Scientist: The target is a bacterial DUF1232 domain-containing protein: MAKKKKQKLDPDKIKTEVEDGARKVRPEDVERLSQREEEFHQKVKDVPGRWKKMVNQVKLLFEMIRAYAKKEYREIPWATIAKAAFAIIYFFSPVDLIPDFIPVAGYIDDAAVIALVARSIQEDLRKYCAHRGYDPEQYF

The starting minibinder is: SSEIEELKEILRELKKMLRHIRKVLKKDKSGAVRLKAINVLKRILNIIYDSLDVIEELGNEELKKEYEKFEKEVEEYLKEVKASQ

Predicted starting complex, target first:
Amino acid sequence: MAKKKKQKLDPDKIKTEVEDGARKVRPEDVERLSQREEEFHQKVKDVPGRWKKMVNQVKLLFEMIRAYAKKEYREIPWATIAKAAFAIIYFFSPVDLIPDFIPVAGYIDDAAVIALVARSIQEDLRKYCAHRGYDPEQYF
Amino acid sequence: SSEIEELKEILRELKKMLRHIRKVLKKDKSGAVRLKAINVLKRILNIIYDSLDVIEELGNEELKKEYEKFEKEVEEYLKEVKASQ
Repeated sequence: MAKKKKQKLDPDKIKTEVEDGARKVRPEDVERLSQREEEFHQKVKDVPGRWKKMVNQVKLLFEMIRAYAKKEYREIPWATIAKAAFAIIYFFSPVDLIPDFIPVAGYIDDAAVIALVARSIQEDLRKYCAHRGYDPEQYF
Repeated sequence: SSEIEELKEILRELKKMLRHIRKVLKKDKSGAVRLKAINVLKRILNIIYDSLDVIEELGNEELKKEYEKFEKEVEEYLKEVKASQ
């Protein structure tokens, strides 16, 4: 009567996948992503309020990507932009069409990936916050 | 019973989710989409495991076999997705 072991998130593997996937992000991907503002607003508006920290983080990432694409703020390493883009593409991904009646822990995986990216590029995000006059404690 | 009917509906919906994931991964090869698919497939497996625990207590061999067949399909696909790239 051996029970199956539950599948778990592995933070170290997620970090590796983010780093590997970010290396494959191209400038054209960032440009296309920056133009999807209405789609981003639609995706965010239905996220329950308990995920507000995740929503604030992904909004900051998206804003930074757009500022970079518009050449309004370019003092960001490409690696940072690519990681931010990876997190936003992850968030946009339409893979998780989960029926209402199945109890699933909604945005836990999204929140983990977005938080991991935000922490990995925290120095650059804090500089961006200073550039805009934002309080960085809102996001960390 | 109504528990059996719920478990059958859960299985139907999990199968729809897998078909959707397959379609998305055929069209989008980005690492971010792949990672999200891996995480969702892991959640599907955990729902299957929880359902099998309930089915075992109910003693329904036919439904158990249906769930186990699907479990193997999802486990196989997860391996394929992890191995891609």

Colleague: All structures and binding outcomes here are computational predictions, not measurements.

Scientist: What do Val24→Glu, Val33→Phe and Asp53→Tyr do to the binder?

Colleague: Predicted affinity falls sharply, and no reliable pose emerges. In the parent, Val24 on helix 1 rests against target Pro94 and Val95, a greasy spot that probably suits glutamate poorly. On helix 2, Phe33 adds bulk, and Tyr53 cannot keep the salt bridge to target Lys3.

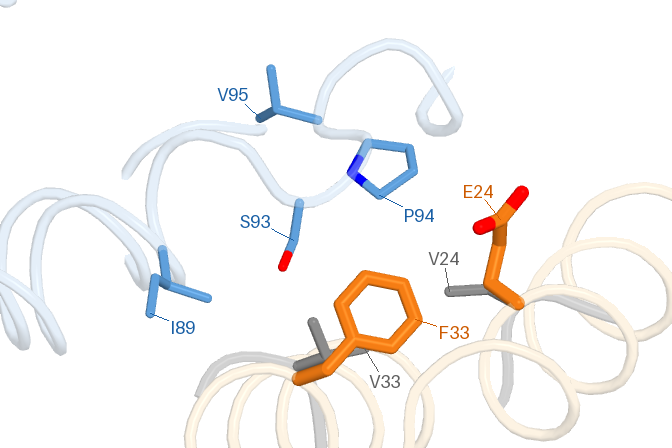
Val33→Phe and Val24→Glu near target Ile89, Ser93, Pro94 and Val95, with old side chains gray, new ones orange and target residues blue. These views use one predicted model apiece and draw its polar contacts as dashes; some don't hold up in repeat predictions, and the text doesn't count them.

Scientist: And Ile10→Ser, Lys36→Asp and Asp50→Glu?

Colleague: Again predicted affinity falls steeply, with no dependable pose. The parent's Lys36, on helix 2, hydrogen-bonds to the backbone of target Tyr90 and Phe91 and pairs with Asp96 and Asp110, which would likely repel aspartate. Serine also removes the hydrophobic side chain touching target Phe101.

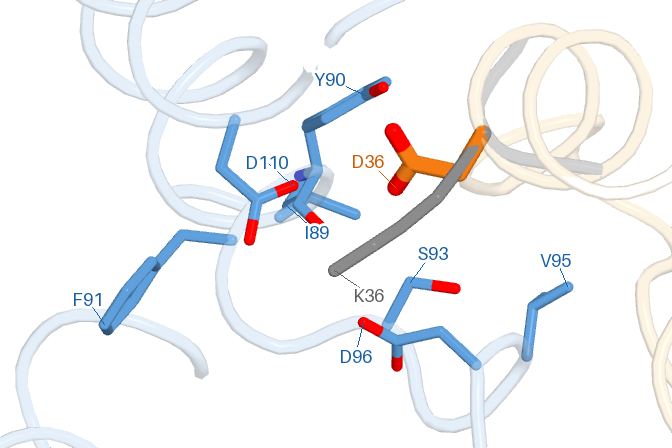
Lys36→Asp, overlaid on the parent's pose, near target Tyr90, Phe91, Asp96 and Asp110.

Scientist: What about Glu13→Ile, Val24→Phe and Lys36→Val?

Colleague: Predicted affinity falls far, leaving the pose uncertain. Valine lacks the reach and charge for Lys36's bonds. The helix 1 contacts with target Phe101 and Pro94 are altered too, so the blame may be shared.

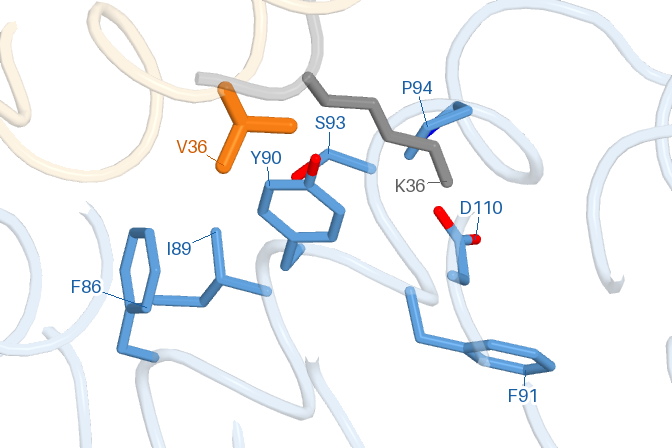
Lys36→Val near target Tyr90, Phe91 and Asp110.

Scientist: How do Glu13→Asp, Ala32→Val, Arg34→Tyr and Tyr49→Trp fare?

Colleague: There is a large fall in predicted affinity and no trustworthy pose. Ala32, early in helix 2, nestles against target Phe86, Ile89 and Tyr90, where valine may not fit. Tyr34 forfeits a salt bridge to target Glu17, and Trp49 enlarges the ring lying along target Lys4 to Lys6.

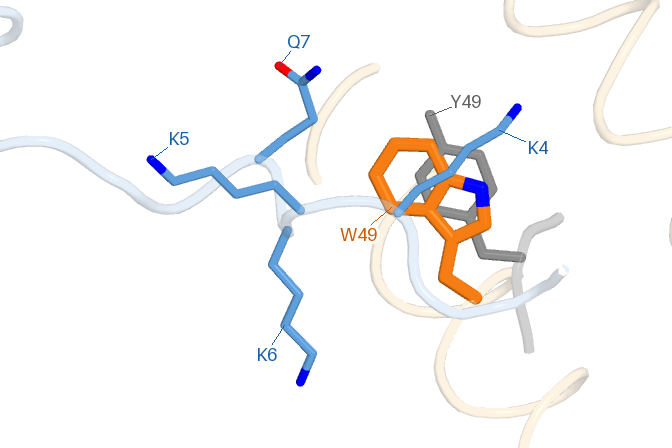
Tyr49→Trp beside target Lys4, Lys5, Lys6 and Gln7.

Scientist: Suppose we take Glu13→Asn, Val24→Leu and Lys36→Asn.

Colleague: Predicted affinity falls heavily, without a settled pose. Asparagine can hydrogen-bond, but it is short and neutral, so it cannot replace Lys36's salt bridges. The other substitutions may contribute.

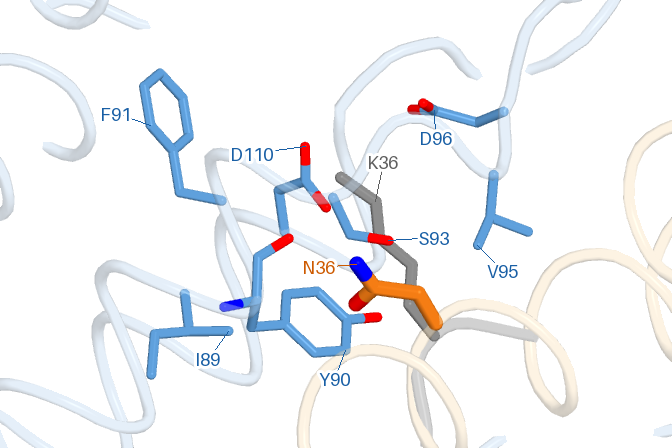
Lys36→Asn, overlaid on the parent's pose, near target Tyr90, Phe91, Asp96 and Asp110.

Scientist: What happens with Met17→Gln, Ile21→Glu and Ala37→Gln?

Colleague: Predicted affinity falls. On helix 1, Gln17 trades contact with target Pro99 for Leu97, Ile98 and a backbone hydrogen bond to Asp96. Glu21 and Gln37 both touch target Val95, and placing polar groups against that hydrophobic residue may outweigh the new bond.

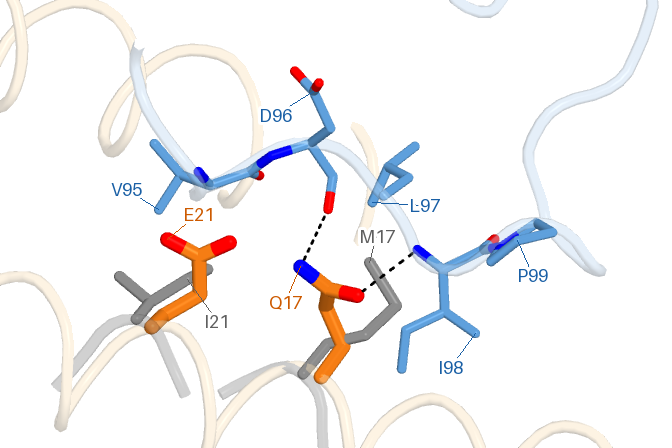
Met17→Gln and Ile21→Glu along target Val95 to Pro99.

Scientist: And Glu9→Lys, Ala32→Tyr, Leu45→Asp and Leu78→Phe?

Colleague: This mutant's predicted affinity falls sharply, and its placement is unresolved. Tyrosine probably overfills Ala32's niche, while Asp45 puts a charge where leucine leaned on target Gln7.

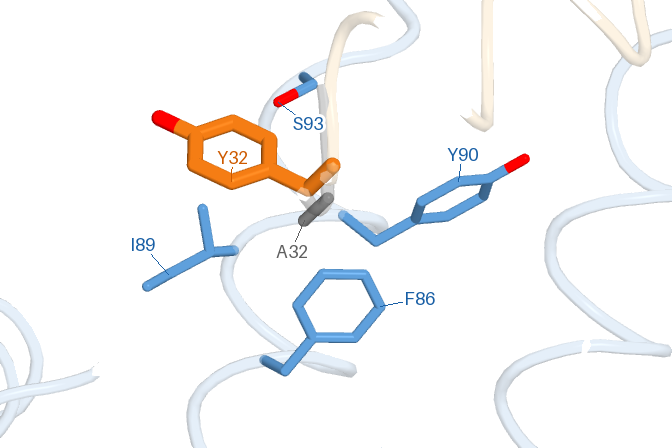
Ala32→Tyr near target Phe86, Ile89 and Tyr90.

Scientist: What about Glu9→Lys, Lys27→Glu and Asn39→Leu?

Colleague: Predicted affinity rises, making this the new parent. Midway along helix 2, Leu39 gives up a hydrogen bond to target Tyr90 but packs against its side chain and Leu9, still touching Asp109. Neighboring binder Leu35 gains target Ile14 and Val113, suggesting a snugger hydrophobic patch. Lys9 also reaches target Phe101, while Glu27 makes no lasting contact.

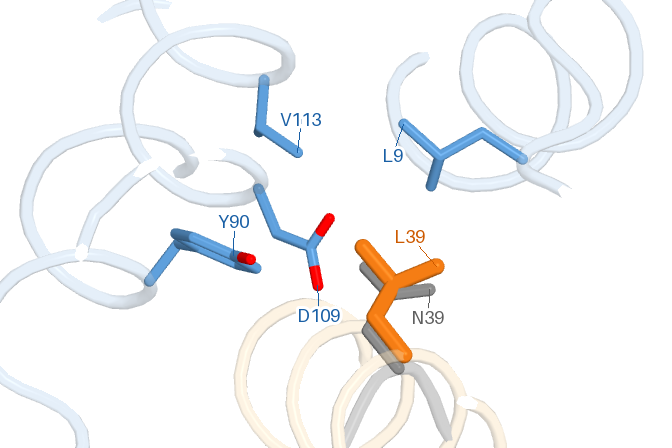
Asn39→Leu among target Leu9, Tyr90, Asp109 and Val113.

Scientist: How about Leu39→Tyr, Ile47→Thr and Tyr49→Phe?

Colleague: Here predicted affinity falls. Tyr39 adds target Ile14, but binder Leu35 loses Ile14 and Val113, so the ring may displace its neighbor. Further along helix 2, Thr47 no longer grazes target Val104, and Phe49 loses Lys6.

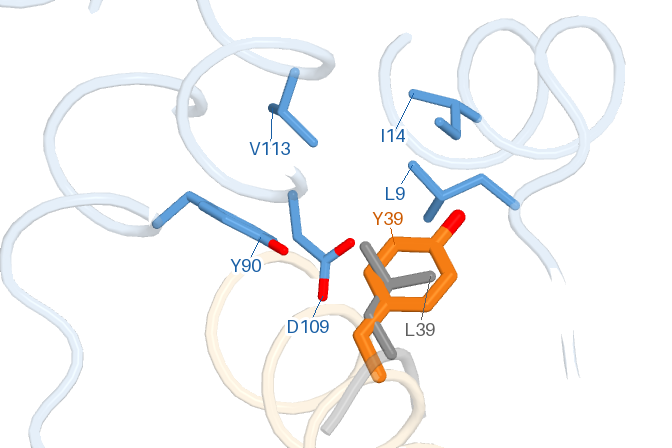
Leu39→Tyr among target Leu9, Ile14, Tyr90 and Asp109.

Scientist: And Met17→Ala, Leu35→Ile, Ala37→Met and Glu75→Arg?

Colleague: The fall in predicted affinity is large, with no credible pose. The parent's Leu35 fits among target Ile14, Glu17, Phe86, Tyr90 and Val113, and isoleucine's different branching may spoil that fit. Ala17 also drops the side chain touching target Ile98.

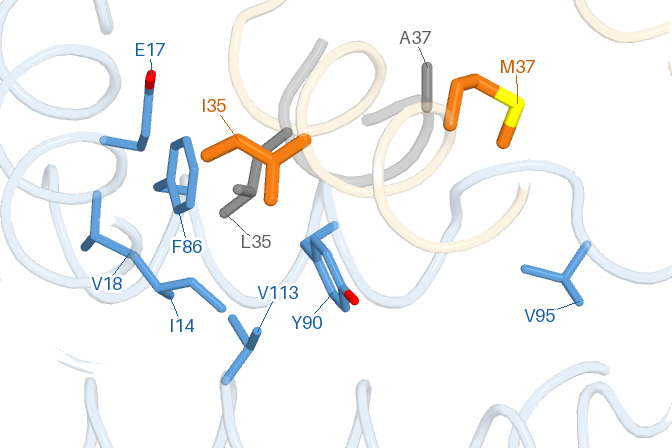
Leu35→Ile and Ala37→Met near target Ile14, Phe86, Tyr90 and Val95.

Scientist: What comes of Met17→Asn, Asp53→Glu and Lys82→Glu?

Colleague: Predicted affinity rises, and all three carry forward. Where methionine touched target Ile98, Asn17 hydrogen-bonds to the backbone of Val95, Leu97 and Ile98; a short amide seems well matched to this loop. On helix 3, Glu82 gains a salt bridge to target Lys13. Glu53 exchanges the bridge to target Lys3 for contact with Lys4.

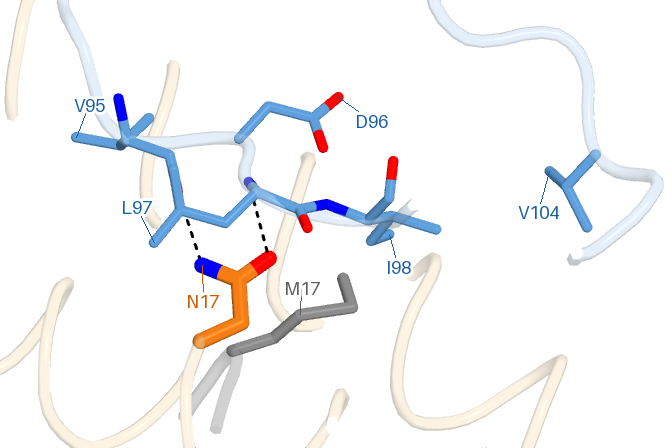
Met17→Asn beside target Val95, Leu97 and Ile98.

Scientist: And Lys9→Glu, Arg43→Ala, Tyr49→Leu and Gln85→Arg?

Colleague: Predicted affinity holds about level, so the parent stays. Ala43 on helix 2 loses salt bridges to target Asp96 and Asp109, but Tyr107 and Ile108 now meet that helix, perhaps compensating. Glu9 still touches target Phe101, and Leu49 stays against the target's N-terminal lysines.

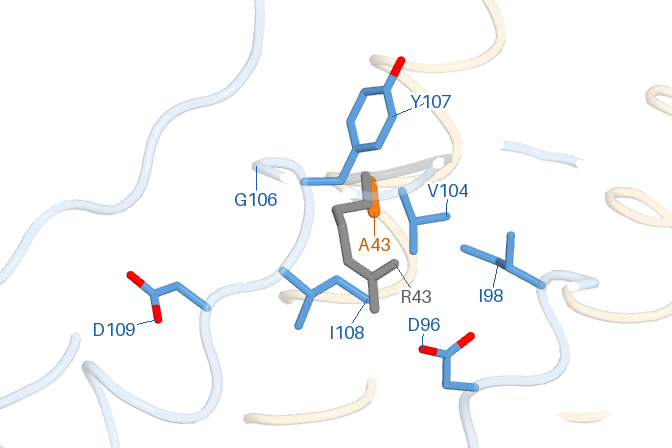
Arg43→Ala near target Asp96, Tyr107, Ile108 and Asp109.

Scientist: What about Ala32→Phe, Tyr49→Phe and Glu82→Gly?

Colleague: Predicted affinity falls steeply, and no convincing pose remains. Phenylalanine probably crowds Ala32's niche beside target Phe86, and Gly82 gives up the bridge to target Lys13.

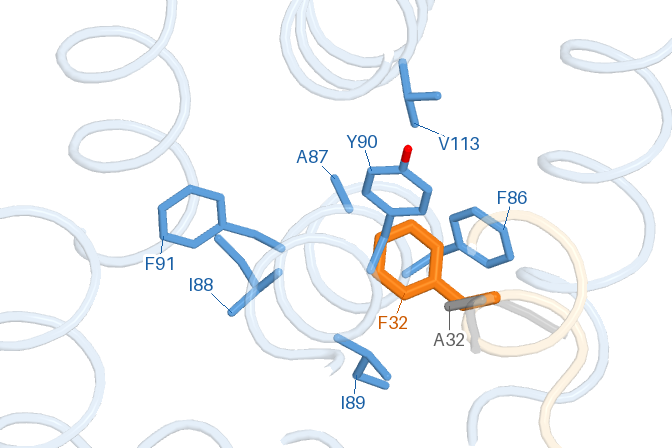
Ala32→Phe, overlaid on the parent's pose, near target Phe86, Ile89 and Tyr90.

Scientist: How do Leu39→Asn, Arg43→Glu and Glu57→Asp compare?

Colleague: Predicted affinity falls. Asn39 regains its hydrogen bond to target Tyr90 but loses Ile14. Glu43 abandons the bridges to target Asp96 and Asp109 and touches Leu97 instead, plausibly repelled by those acids. Position 57 stays out of contact.

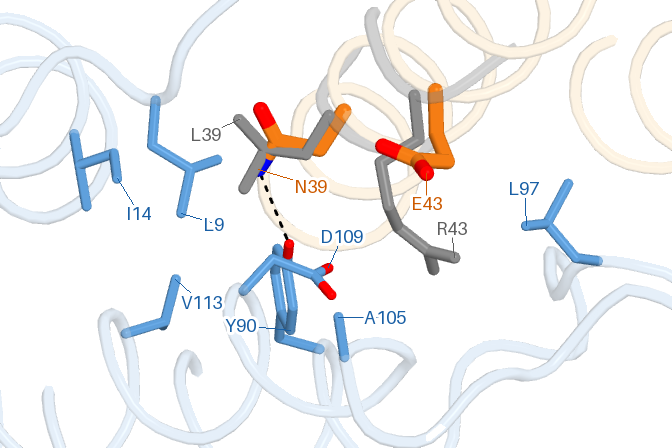
Leu39→Asn and Arg43→Glu near target Ile14, Tyr90, Leu97 and Asp109.

Scientist: And Ala32→Phe, Lys36→Thr and Glu75→Trp?

Colleague: Predicted affinity falls a long way, with the pose undetermined. Phe32 brings bulk to a tight site, and threonine seems too short for Lys36's bonds to the target's Tyr90, Phe91 and Ser93 backbone. Either could suffice.

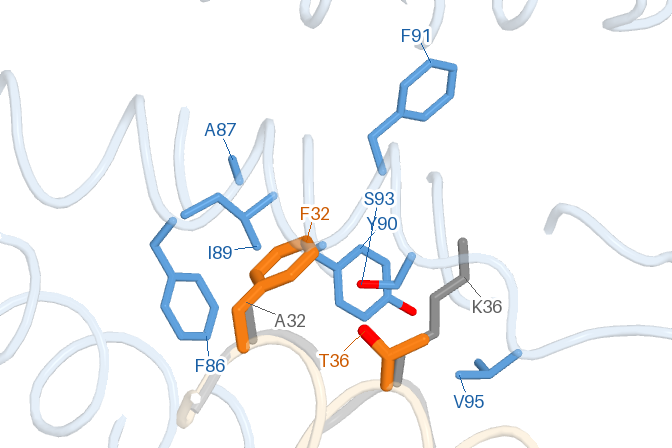
Lys36→Thr and Ala32→Phe, overlaid on the parent's pose, near target Phe86, Tyr90, Phe91 and Ser93.

Scientist: What of Asn17→Gln, Ser30→Lys, Leu39→Phe and Glu71→Gly?

Colleague: Predicted affinity falls sharply. The longer Gln17 swaps asparagine's backbone bonds for a bond to target Asp96, and Gly71 on helix 3 loses a salt bridge to target Lys5. Phe39 keeps leucine's partners and Lys30 gains a bridge to target Asp29, so contacts only partly explain so large a loss.

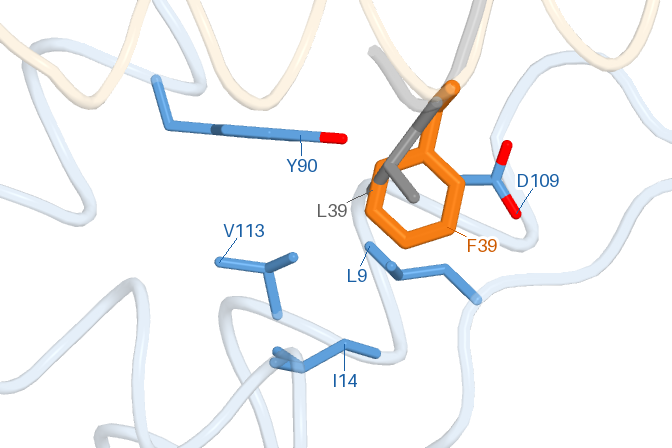
Leu39→Phe among target Leu9, Ile14, Tyr90 and Asp109.

Scientist: And Ser2→Pro, Lys23→Arg, Ser30→Phe and Gly31→Pro?

Colleague: Predicted affinity rises, and this mutant becomes the parent. In the loop before helix 2, Phe30 lies against target Val25 and Ile89, where serine only brushed Ile89. Pro31 meets target Gly21 and Lys24 and may stiffen the helix's start. This pair likely matters most, since Pro2 and Arg23 make no lasting target contact.

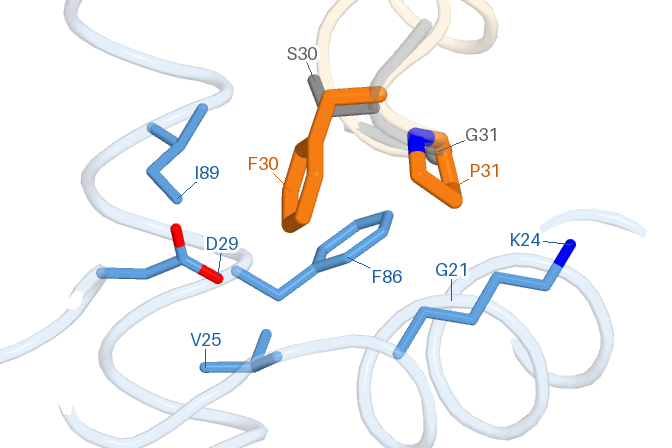
Ser30→Phe and Gly31→Pro near target Gly21, Lys24, Val25 and Ile89.

Scientist: What about Ile10→Val, Glu13→Lys and Tyr49→Gly?

Colleague: Predicted affinity falls. Val10 loses target Ile102 and hardly reaches Phe101, while Gly49 gives up target Lys4 to Lys6. Lys13 gains a salt bridge to target Asp100 in place of contact with Pro99 and Phe101, apparently too little to offset the lost packing.

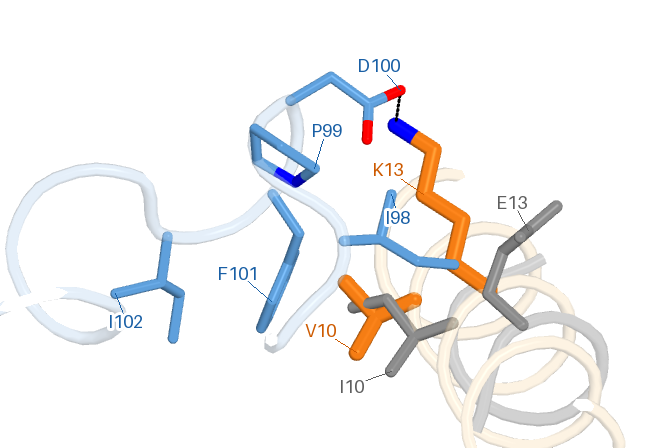
Glu13→Lys and Ile10→Val near target Pro99, Asp100, Phe101 and Ile102.

Scientist: Which design is best overall?

Colleague: The one carrying Ser2→Pro, Glu9→Lys, Met17→Asn, Lys23→Arg, Lys27→Glu, Ser30→Phe, Gly31→Pro, Asn39→Leu, Asp53→Glu and Lys82→Glu. Its modelled interface is confident, and its predicted affinity is far above the start: SPEIEELKKILRELKKNLRHIRRVLKEDKFPAVRLKAILVLKRILNIIYDSLEVIEELGNEELKKEYEKFEKEVEEYLKEVEASQ

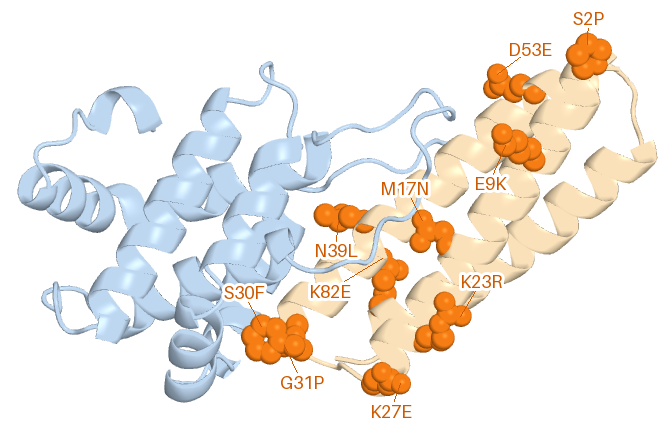
The final complex, with the target pale blue, the binder pale orange and side chains differing from the start as orange spheres.

Scientist: So what does this target want from a binder?

Colleague: The predictions favor a hydrophobic face on helix 2, with small Ala32, Leu35 and Leu39 around target Tyr90, extended by Phe30 and Pro31. Long, positive Lys36 bonds to the target backbone. Helix 1 follows the target's Pro94 to Ile102 loop with hydrophobic Ile10 and Ile21 and the short amide of Asn17. At the edges, Tyr49 lies along the target's N-terminal lysines, and acidic residues at 50, 71 and 82 pair with target lysines.

They disfavor bulk at 32, replacing Lys36, aromatic rings at 39, glutamine at 17, glycine at 49, and acids at 21, 24 or 43, although alanine at 43 appears tolerable. Because substitutions always come in groups, each preference is an inference.